Tracing a nanobody's interface with an SCP2 domain

The target was an SCP2 domain-containing protein from Pontibacillus yanchengensis, possibly just one domain of the full protein. Its binding site combined a helical surface, a stretch of strand and an adjoining loop.

Target sequence: MNAKELYAWLERVEKRSDLGPLLKDRSLLVSFYSNAEQVCLEIDNGKLFVHNRKDSNVQVMVEADSYTLQLIWSGEMKLLKVPTHLIKMNGRYKDVLLIEALFHLSA

The binder was a 113-residue nanobody, numbered sequentially rather than by an antibody scheme.

Starting sequence: QVQLVESGGGLVQPGRSLRLSCAASGYFSSGNRMAWYRQAPGKQRELVASISYLGSTDYADSVKGRFTISRDNGKNTVYLQMNSLKPEDTAVYYCNVYGSDYWGQGTQVTVSS

The two are predicted to dock like this:
Amino acid sequence: MNAKELYAWLERVEKRSDLGPLLKDRSLLVSFYSNAEQVCLEIDNGKLFVHNRKDSNVQVMVEADSYTLQLIWSGEMKLLKVPTHLIKMNGRYKDVLLIEALFHLSA
Amino acid sequence: QVQLVESGGGLVQPGRSLRLSCAASGYFSSGNRMAWYRQAPGKQRELVASISYLGSTDYADSVKGRFTISRDNGKNTVYLQMNSLKPEDTAVYYCNVYGSDYWGQGTQVTVSS
């Protein structure tokens, strides 16, 4: 799995103090899958972590091919605008909207 | 849970070099920016250098050109090459997952003639 755009996103967010209110008081684990490989984005009260550790307490799961995931992470495609045959998602709508906003606003 | 272990500190003469290592083990944020901080007696802890997963670096002005941060993502290890050491570099050096509360115990660097 190529997660370069996710790491690049993390670098951009590190410079965005205006995104702090979206992250404050949040605890969220997002799993991105492609071809049975995963990478995780974790939000812990304003702090962001990217890791590969598998965890059963996932709030949002996103499965798509590597190309589609890179478009989402780069902000070139909104998460909720991905054609439904290209993506599988599980999670609460509010959490999915937060994730969409984080990638879109930091593009 | 992240555990960070620094090594490579010691007592050296001015103008000499040291290489610090920080090994991450346990649960860790392998995709996050990693940083070296230092704290001299009676002073506030200061950022020395940081490096992103993709290799983007930042340095404090006081160490630019003398210190080099690097990382081996396969080993989850971060290094600080410290050249042309000065007495002013004397401090405890700490490894940190940037922007987090995850810190190592520190390694002492003493530069003394």
């Amino acid at each position: 799995m190529n997660a370069k755009e996710l790491y690049a996103w993390l670098e951009r967010v590190e410079k965005r103090s205006d995104l702090g209110p979206l992250l404050k008081d949040r605890s969220l684990l997002v799993s991105f899958y492609s071809n049975a490989e995963q990478v995780c984005l974790e939000i812990d009260n304003g702090k962001l972590f990217v890791h590969n550790r598998k965890d059963s307490n996932v709030q949002v799961m996103v499965e798509a091919d590597s190309y589609t995931l890179q478009l989402i992470w780069s902000g070139e495609m909104k998460l909720l605008k991905v054609p439904t045959h290209l993506i599988k998602m599980n999670g609460r709508y509010k959490d999915v909207l937060l994730i969409e906003a984080l990638f879109h606003l930091s593009a | 849970q992240v555990q960070l272990v620094e090594s490579g500190g010691g007592l050296v003469q001015p103008g000499r070099s040291l290489r610090l290592s920080c090994a991450a083990s346990g649960y860790f944020s392998s995709g996050n920016r990693m940083a070296w901080y230092r704290q001299a007696p009676g002073k506030q802890r200061e950022l020395v250098a940081s490096i992103s997963y993709l290799g983007s670096t930042d340095y404090a002005d006081s160490v630019k050109g003398r210190f080099t941060i690097s990382r081996d993502n396969g080993k989850n290890t971060v290094y600080l090459q410290m050249n042309s050491l000065k007495p002013e570099d004397t401090a405890v050096y700490y490894c940190n997952v940037y922007g987090s509360d995850y810190w190592g115990q520190g390694t002492q660097v003493t530069v003394s003639s």

On the target, the helical surface presented Lys4, Tyr7, Ala8, Leu10, Glu11 and Glu14, the strand ran from Lys47 to His51, and the loop held Asn52 and Arg53. All structures and binding effects here were model predictions, and experiments might show otherwise. Each variant was built from, and compared with, the best design so far, called the parent.

With p.Arg33Glu and p.Ser100Gly, the binder was predicted to hold the target far less firmly. In the parent, Arg33 of CDR1 had formed a salt bridge with target Glu14, and Ser100 of CDR3 had rested against target Phe49. The variant could not be placed reliably. Glutamate would face a like charge and glycine has no side chain to pack, so either could have been responsible.

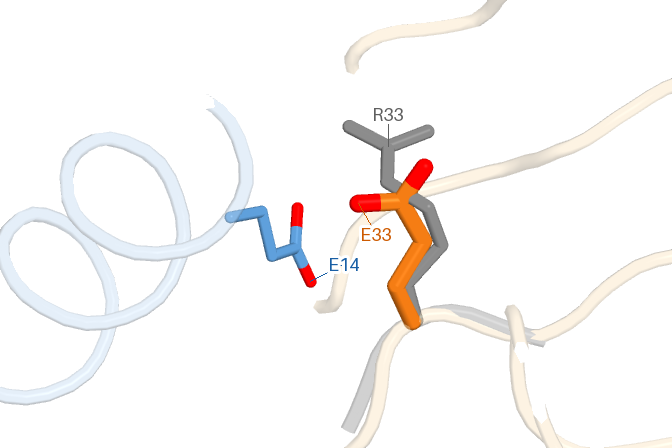
Binder p.Arg33Glu near target Glu14, overlaid on the parent's pose, with the old side chain gray, the new one orange and target residues blue. Only one of the repeated predictions is pictured each time, with dashes for its possible hydrogen bonds; the text follows the consensus of the predictions, so the two can differ.

The substitutions p.Arg33Gln and p.Ser52Lys severely compromised predicted affinity, leaving no dependable model of the complex. Glutamine could not reproduce the binder's charge pairing with target Glu14. In CDR2, Ser52 had hydrogen-bonded to target Glu11 at close range, and lysine, despite its complementary charge, may have been too long for that spot.

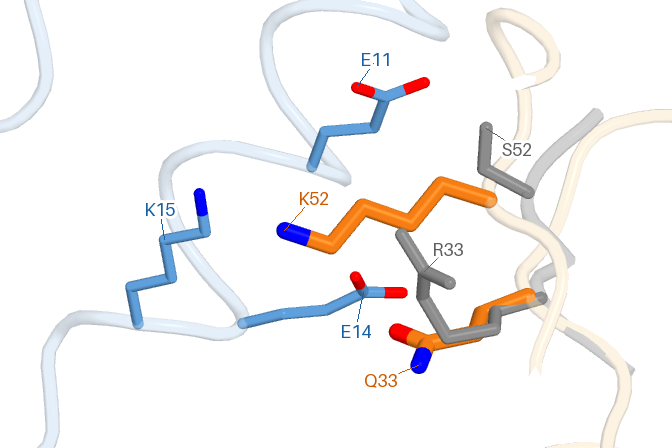
Binder p.Ser52Lys and p.Arg33Gln on the parent's pose, beside target Glu11, Glu14 and Lys15.

For p.Arg33Lys, p.Tyr53Arg and p.Ser100Met together, the computed verdict was far worse, and the binding arrangement was uncertain. Lysine kept the charge facing target Glu14 but lacked arginine's reach and broad hydrogen-bonding head. The binder also traded the CDR2 ring that had packed on target Tyr7 for a charged chain, and put more bulk beside target Phe49. These effects could not be separated.

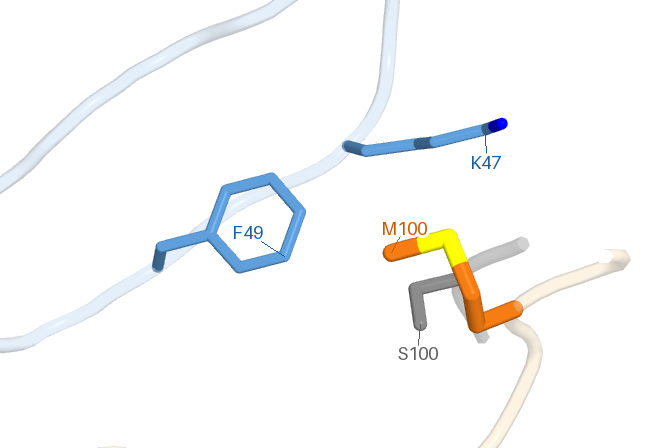
Binder p.Ser100Met near target Lys47 and Phe49, shown on the parent's pose.

The pair p.Phe28Gly and p.Tyr53Val merited a look because it improved predicted binding. Binder Phe28 had only grazed target His51, and the glycine brushed target Asn52 instead. Valine still packed on target Tyr7, while the backbone of binder Ser29 gained hydrogen bonds to target Asn52. Replacing a little-used ring with flexible glycine may have let CDR1 settle closer, though neither substitution was tested alone. This variant became the parent.

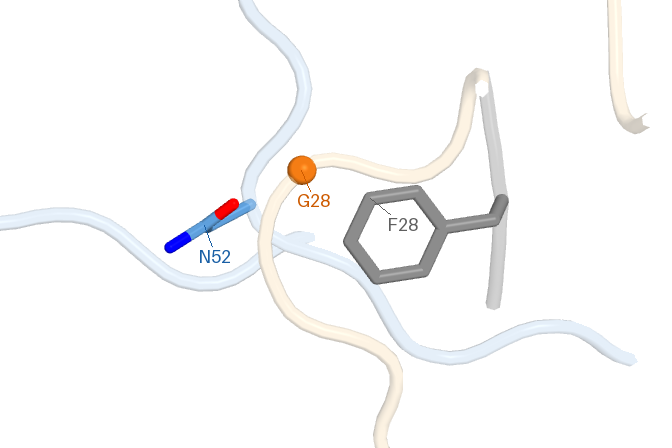
Binder p.Phe28Gly beside target Asn52, with the old binder laid onto the new pose.

With p.Ser29Ala, p.Val53Tyr and p.Ser56Asn, modelled binding came out stronger than for the parent. Binder residue 29 lost its bonds to target Asn52 and now lightly touched target Phe49, Val50 and His51, while binder Ser30 gained a backbone hydrogen bond with target Val50. The restored tyrosine packed on target Tyr7, as valine had. Binder Asn56 hydrogen-bonded to target Glu11, which the shorter serine had scarcely reached. The two new bonds plausibly outweighed the losses, and all three substitutions were carried forward.

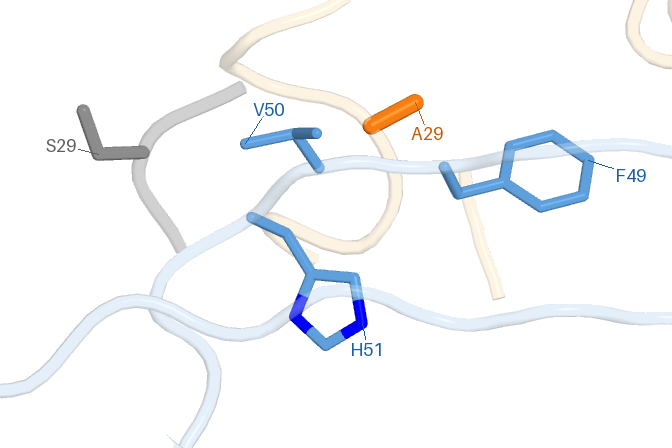
Binder p.Ser29Ala by target Phe49, Val50 and His51, with the old binder superposed on the new pose.

Next came p.Tyr27Asn, p.Asn32Gln and p.Gly99Asp, predicted to reduce binding sharply. No trustworthy pose emerged. Binder Tyr27 had only skimmed target residues 51 to 53, and binder Gly99 had just touched target Lys47. Binder Asn32, however, had hydrogen-bonded to the backbone of target Leu48 and Val50 while packing on Phe49. Such bonds depend on exact geometry, so glutamine's extra methylene was a reasonable suspect.

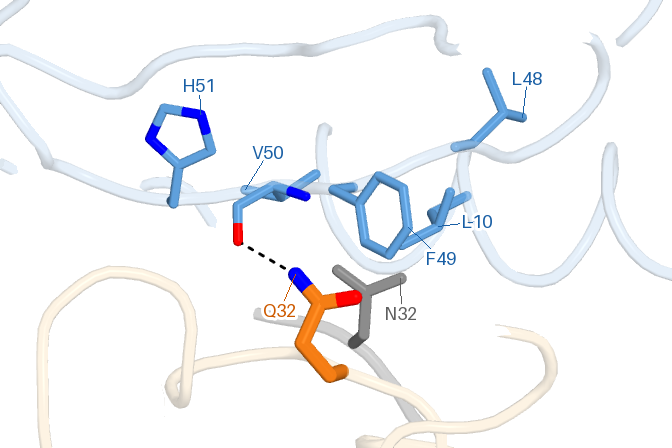
Binder p.Asn32Gln among target Leu10, Leu48, Phe49, Val50 and His51.

With p.Ser100Gly and p.Asp101Pro, the binder was expected to grip the target much more loosely, and its position was unresolved. In the parent, these CDR3 residues had packed on target Phe49 and formed a salt bridge with target Lys47, respectively. Both side chains were now gone, and a glycine followed by proline may also have reshaped the loop.

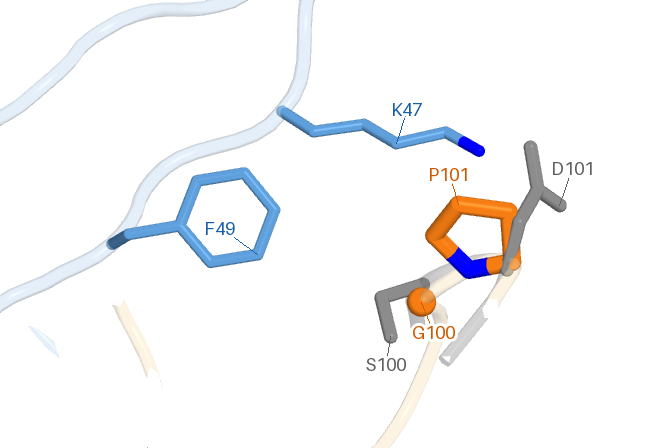
Binder p.Ser100Gly and p.Asp101Pro on the parent's pose, with target Lys47 and Phe49.

The substitutions p.Tyr27Phe and p.Arg33Lys cut predicted affinity steeply, with no convincing complex. The first removed only a hydroxyl from a binder residue in glancing contact with target His51, Asn52 and Arg53. The second altered the salt bridge to target Glu14 and seemed the likelier cause, suggesting that positive charge alone was not enough there.

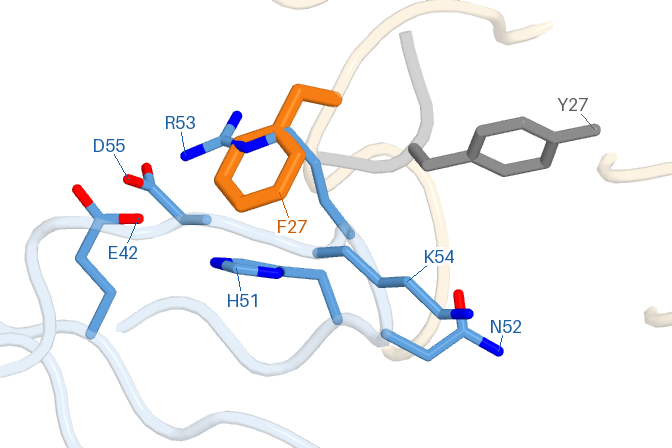
Binder p.Tyr27Phe overlaid on the parent's pose, near target Glu42 and His51 through Asp55.

For p.Gly28Pro with p.Asp101Glu, the predicted call was far worse, and the model could not settle on a pose. Binder Gly28 had made only faint contact with target Phe49, His51 and Arg53, but proline would restrict its backbone. Glutamate preserved the charge that had paired with target Lys47 while lengthening the side chain. The contacts did not show which change mattered.

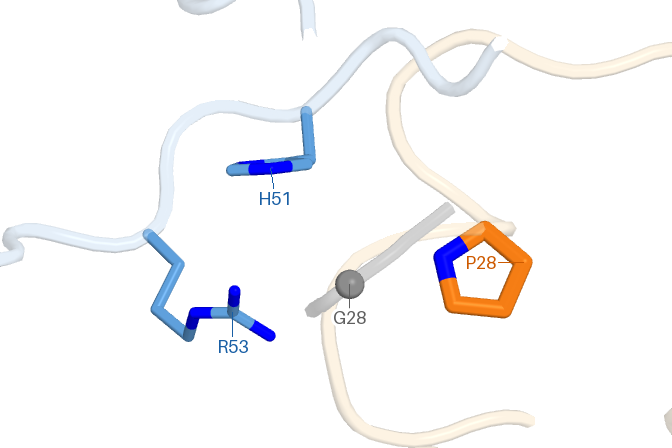
Binder p.Gly28Pro near target His51 and Arg53, placed on the parent's pose.

The combination p.Tyr27Ser, p.Gly31Asn and p.Leu54Val merited a look because it greatly impaired predicted binding, leaving the docking uncertain. Binder Gly31 had formed a backbone-to-backbone hydrogen bond with target Val50, where an added side chain might disturb the close approach. Binder Leu54 had packed on target Tyr7 and Ala8, which the shorter valine might cover poorly. Serine also removed the binder's ring from beside the target loop.

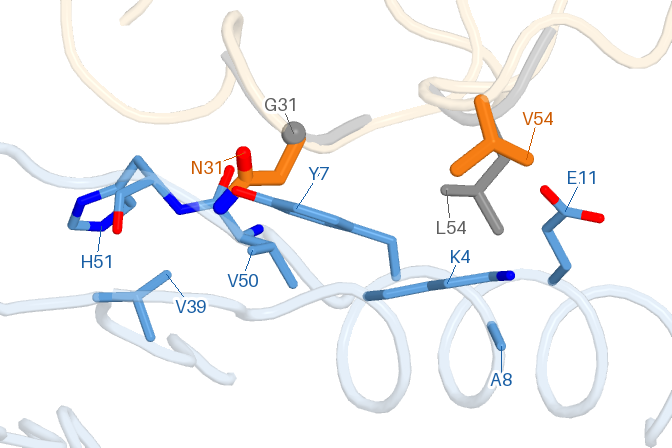
Binder p.Leu54Val and p.Gly31Asn on the parent's pose, with target residues including Tyr7, Ala8 and Val50.

With p.Asn56Ser and p.Asp101Pro, computed binding came out far weaker than for the parent, without a reliable pose. The substitutions removed the binder amide that had bonded to target Glu11 and the carboxylate that had paired with target Lys47. Earlier parents had docked with serine at position 56, so suspicion fell mainly on the proline.

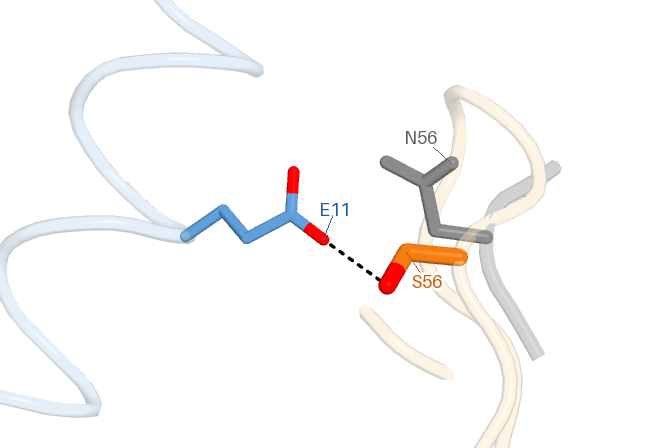
Binder p.Asn56Ser beside target Glu11.

Next came p.Gly26Pro, p.Leu54Phe and p.Tyr102Leu, predicted to weaken binding drastically. The variant had no well-defined placement. Binder Gly26 had merely brushed target Arg53, Leu54 had fitted against target Tyr7 and Ala8, and Tyr102 had packed on target Phe49. A stiffer CDR1, a bulkier group against the helix and the loss of an aromatic partner were all possible costs.

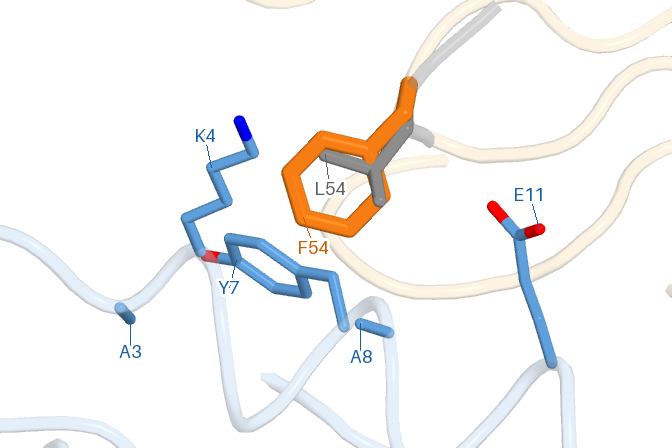
Binder p.Leu54Phe on the parent's pose, near target Ala3, Lys4, Tyr7, Ala8 and Glu11.

With p.Gly31Lys, p.Ser52Asn and p.Leu54Tyr, the binder was modelled as holding the target far less firmly, and no credible pose was found. Each substitution enlarged a binder residue already in contact: Gly31 with the backbone of target Val50, Ser52 with target Glu11, and Leu54 with target Tyr7 and Ala8. Together they may have been more than the interface could accommodate.

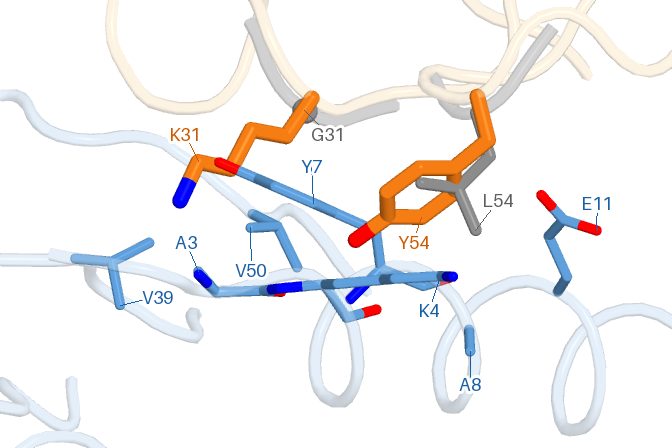
Binder p.Leu54Tyr and p.Gly31Lys overlaid on the parent's pose, with target residues including Tyr7, Ala8 and Val50.

The substitutions p.Ser30Asn and p.Asn56Ser boosted predicted affinity. Binder Ser30 had offered a backbone hydrogen bond to target Val50. Asparagine instead packed on target His51 and hydrogen-bonded to both the backbone and side chain of target Asn52, a role suited to an amide that can donate and accept. Binder residue 56 gave up its bond to target Glu11, so the gain probably came from position 30. This variant became the parent.

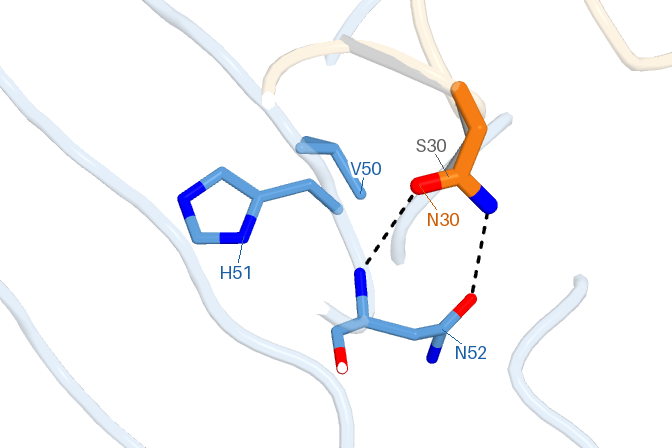
Binder p.Ser30Asn with target Val50, His51 and Asn52.

For p.Arg33Lys with p.Val97Thr, the modelled verdict was far worse. Binder Lys33 hardly touched target Glu14, and the salt bridge was gone. Binder Asn30 also lost its packing on target His51 and its bonds to target Asn52. Binder Thr97 packed on target Phe49, which valine had only grazed, and the backbone of binder Ala29 bonded to target Asn52, but these gains apparently did not compensate.

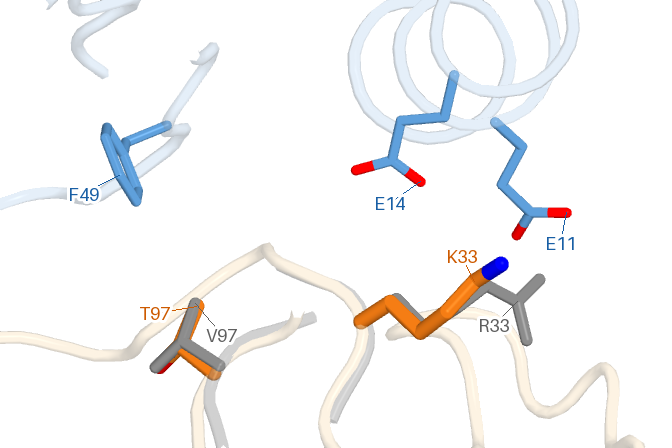
Binder p.Arg33Lys and p.Val97Thr with target Glu11, Glu14 and Phe49.

The pair p.Gly28Pro and p.Gly31Phe merited a look because it impaired predicted binding. Binder Phe31 kept the backbone bond to target Val50 and packed on target Tyr7, Val39, Val50, His51 and Asn52, while binder Tyr27 gained packing on His51. However, binder Pro28 retained only a faint touch on target His51, and binder Asn30 lost its bond to the backbone of target Asn52. A large side chain could evidently fit at position 31, but the ring or the proline may have strained CDR1.

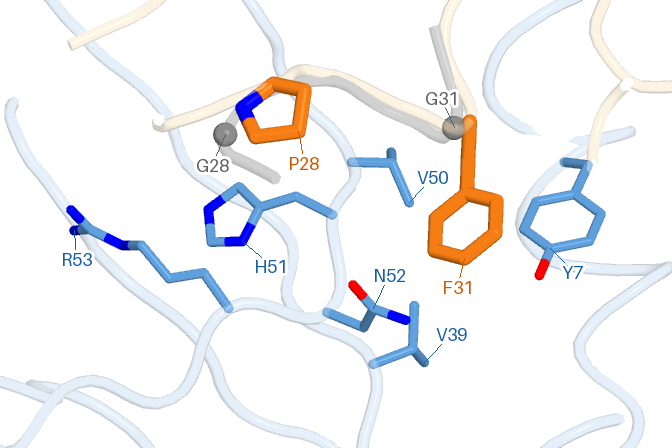
Binder p.Gly31Phe and p.Gly28Pro with target Tyr7, Val39 and Val50 through Arg53.

The best design overall was the parent established by p.Ser30Asn and p.Asn56Ser. Because positions 53 and 56 had reverted, it differed from the start only by p.Phe28Gly, p.Ser29Ala and p.Ser30Asn, all in CDR1. Its predicted binding was far better than the starting design's, and its interface was modelled with confidence.

Final sequence: QVQLVESGGGLVQPGRSLRLSCAASGYGANGNRMAWYRQAPGKQRELVASISYLGSTDYADSVKGRFTISRDNGKNTVYLQMNSLKPEDTAVYYCNVYGSDYWGQGTQVTVSS

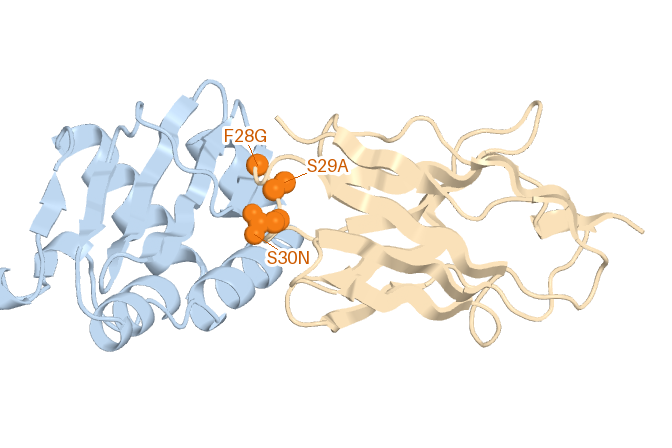
The final complex, with the target pale blue, the binder pale orange and side chains that differ from the start as orange spheres.

The predictions favored a binder that followed the target's strand and loop with hydrogen bonds: Asn30 to target Asn52, Gly31 to the Val50 backbone, and Asn32 to the Leu48 and Val50 backbone, with small residues at binder positions 28 and 29. Against the helical surface, they favored Arg33 for target Glu14, a compact hydroxyl at position 52 for Glu11, tyrosine at 53 for Tyr7 (valine also packed there), and leucine at 54 for Lys4, Tyr7 and Ala8. Binder Ser100 and Tyr102 covered target Phe49. Keeping binder Asp101 was also favored, although in the final model target Lys47 bonded to the backbone of binder Gly99 instead.

The changes to avoid were replacing binder Arg33, even with lysine, introducing proline into CDR1 or CDR3, and resizing binder residues 31, 32, 52 or 54. Since every substitution came with at least one other, these preferences remained inferences from the predictions.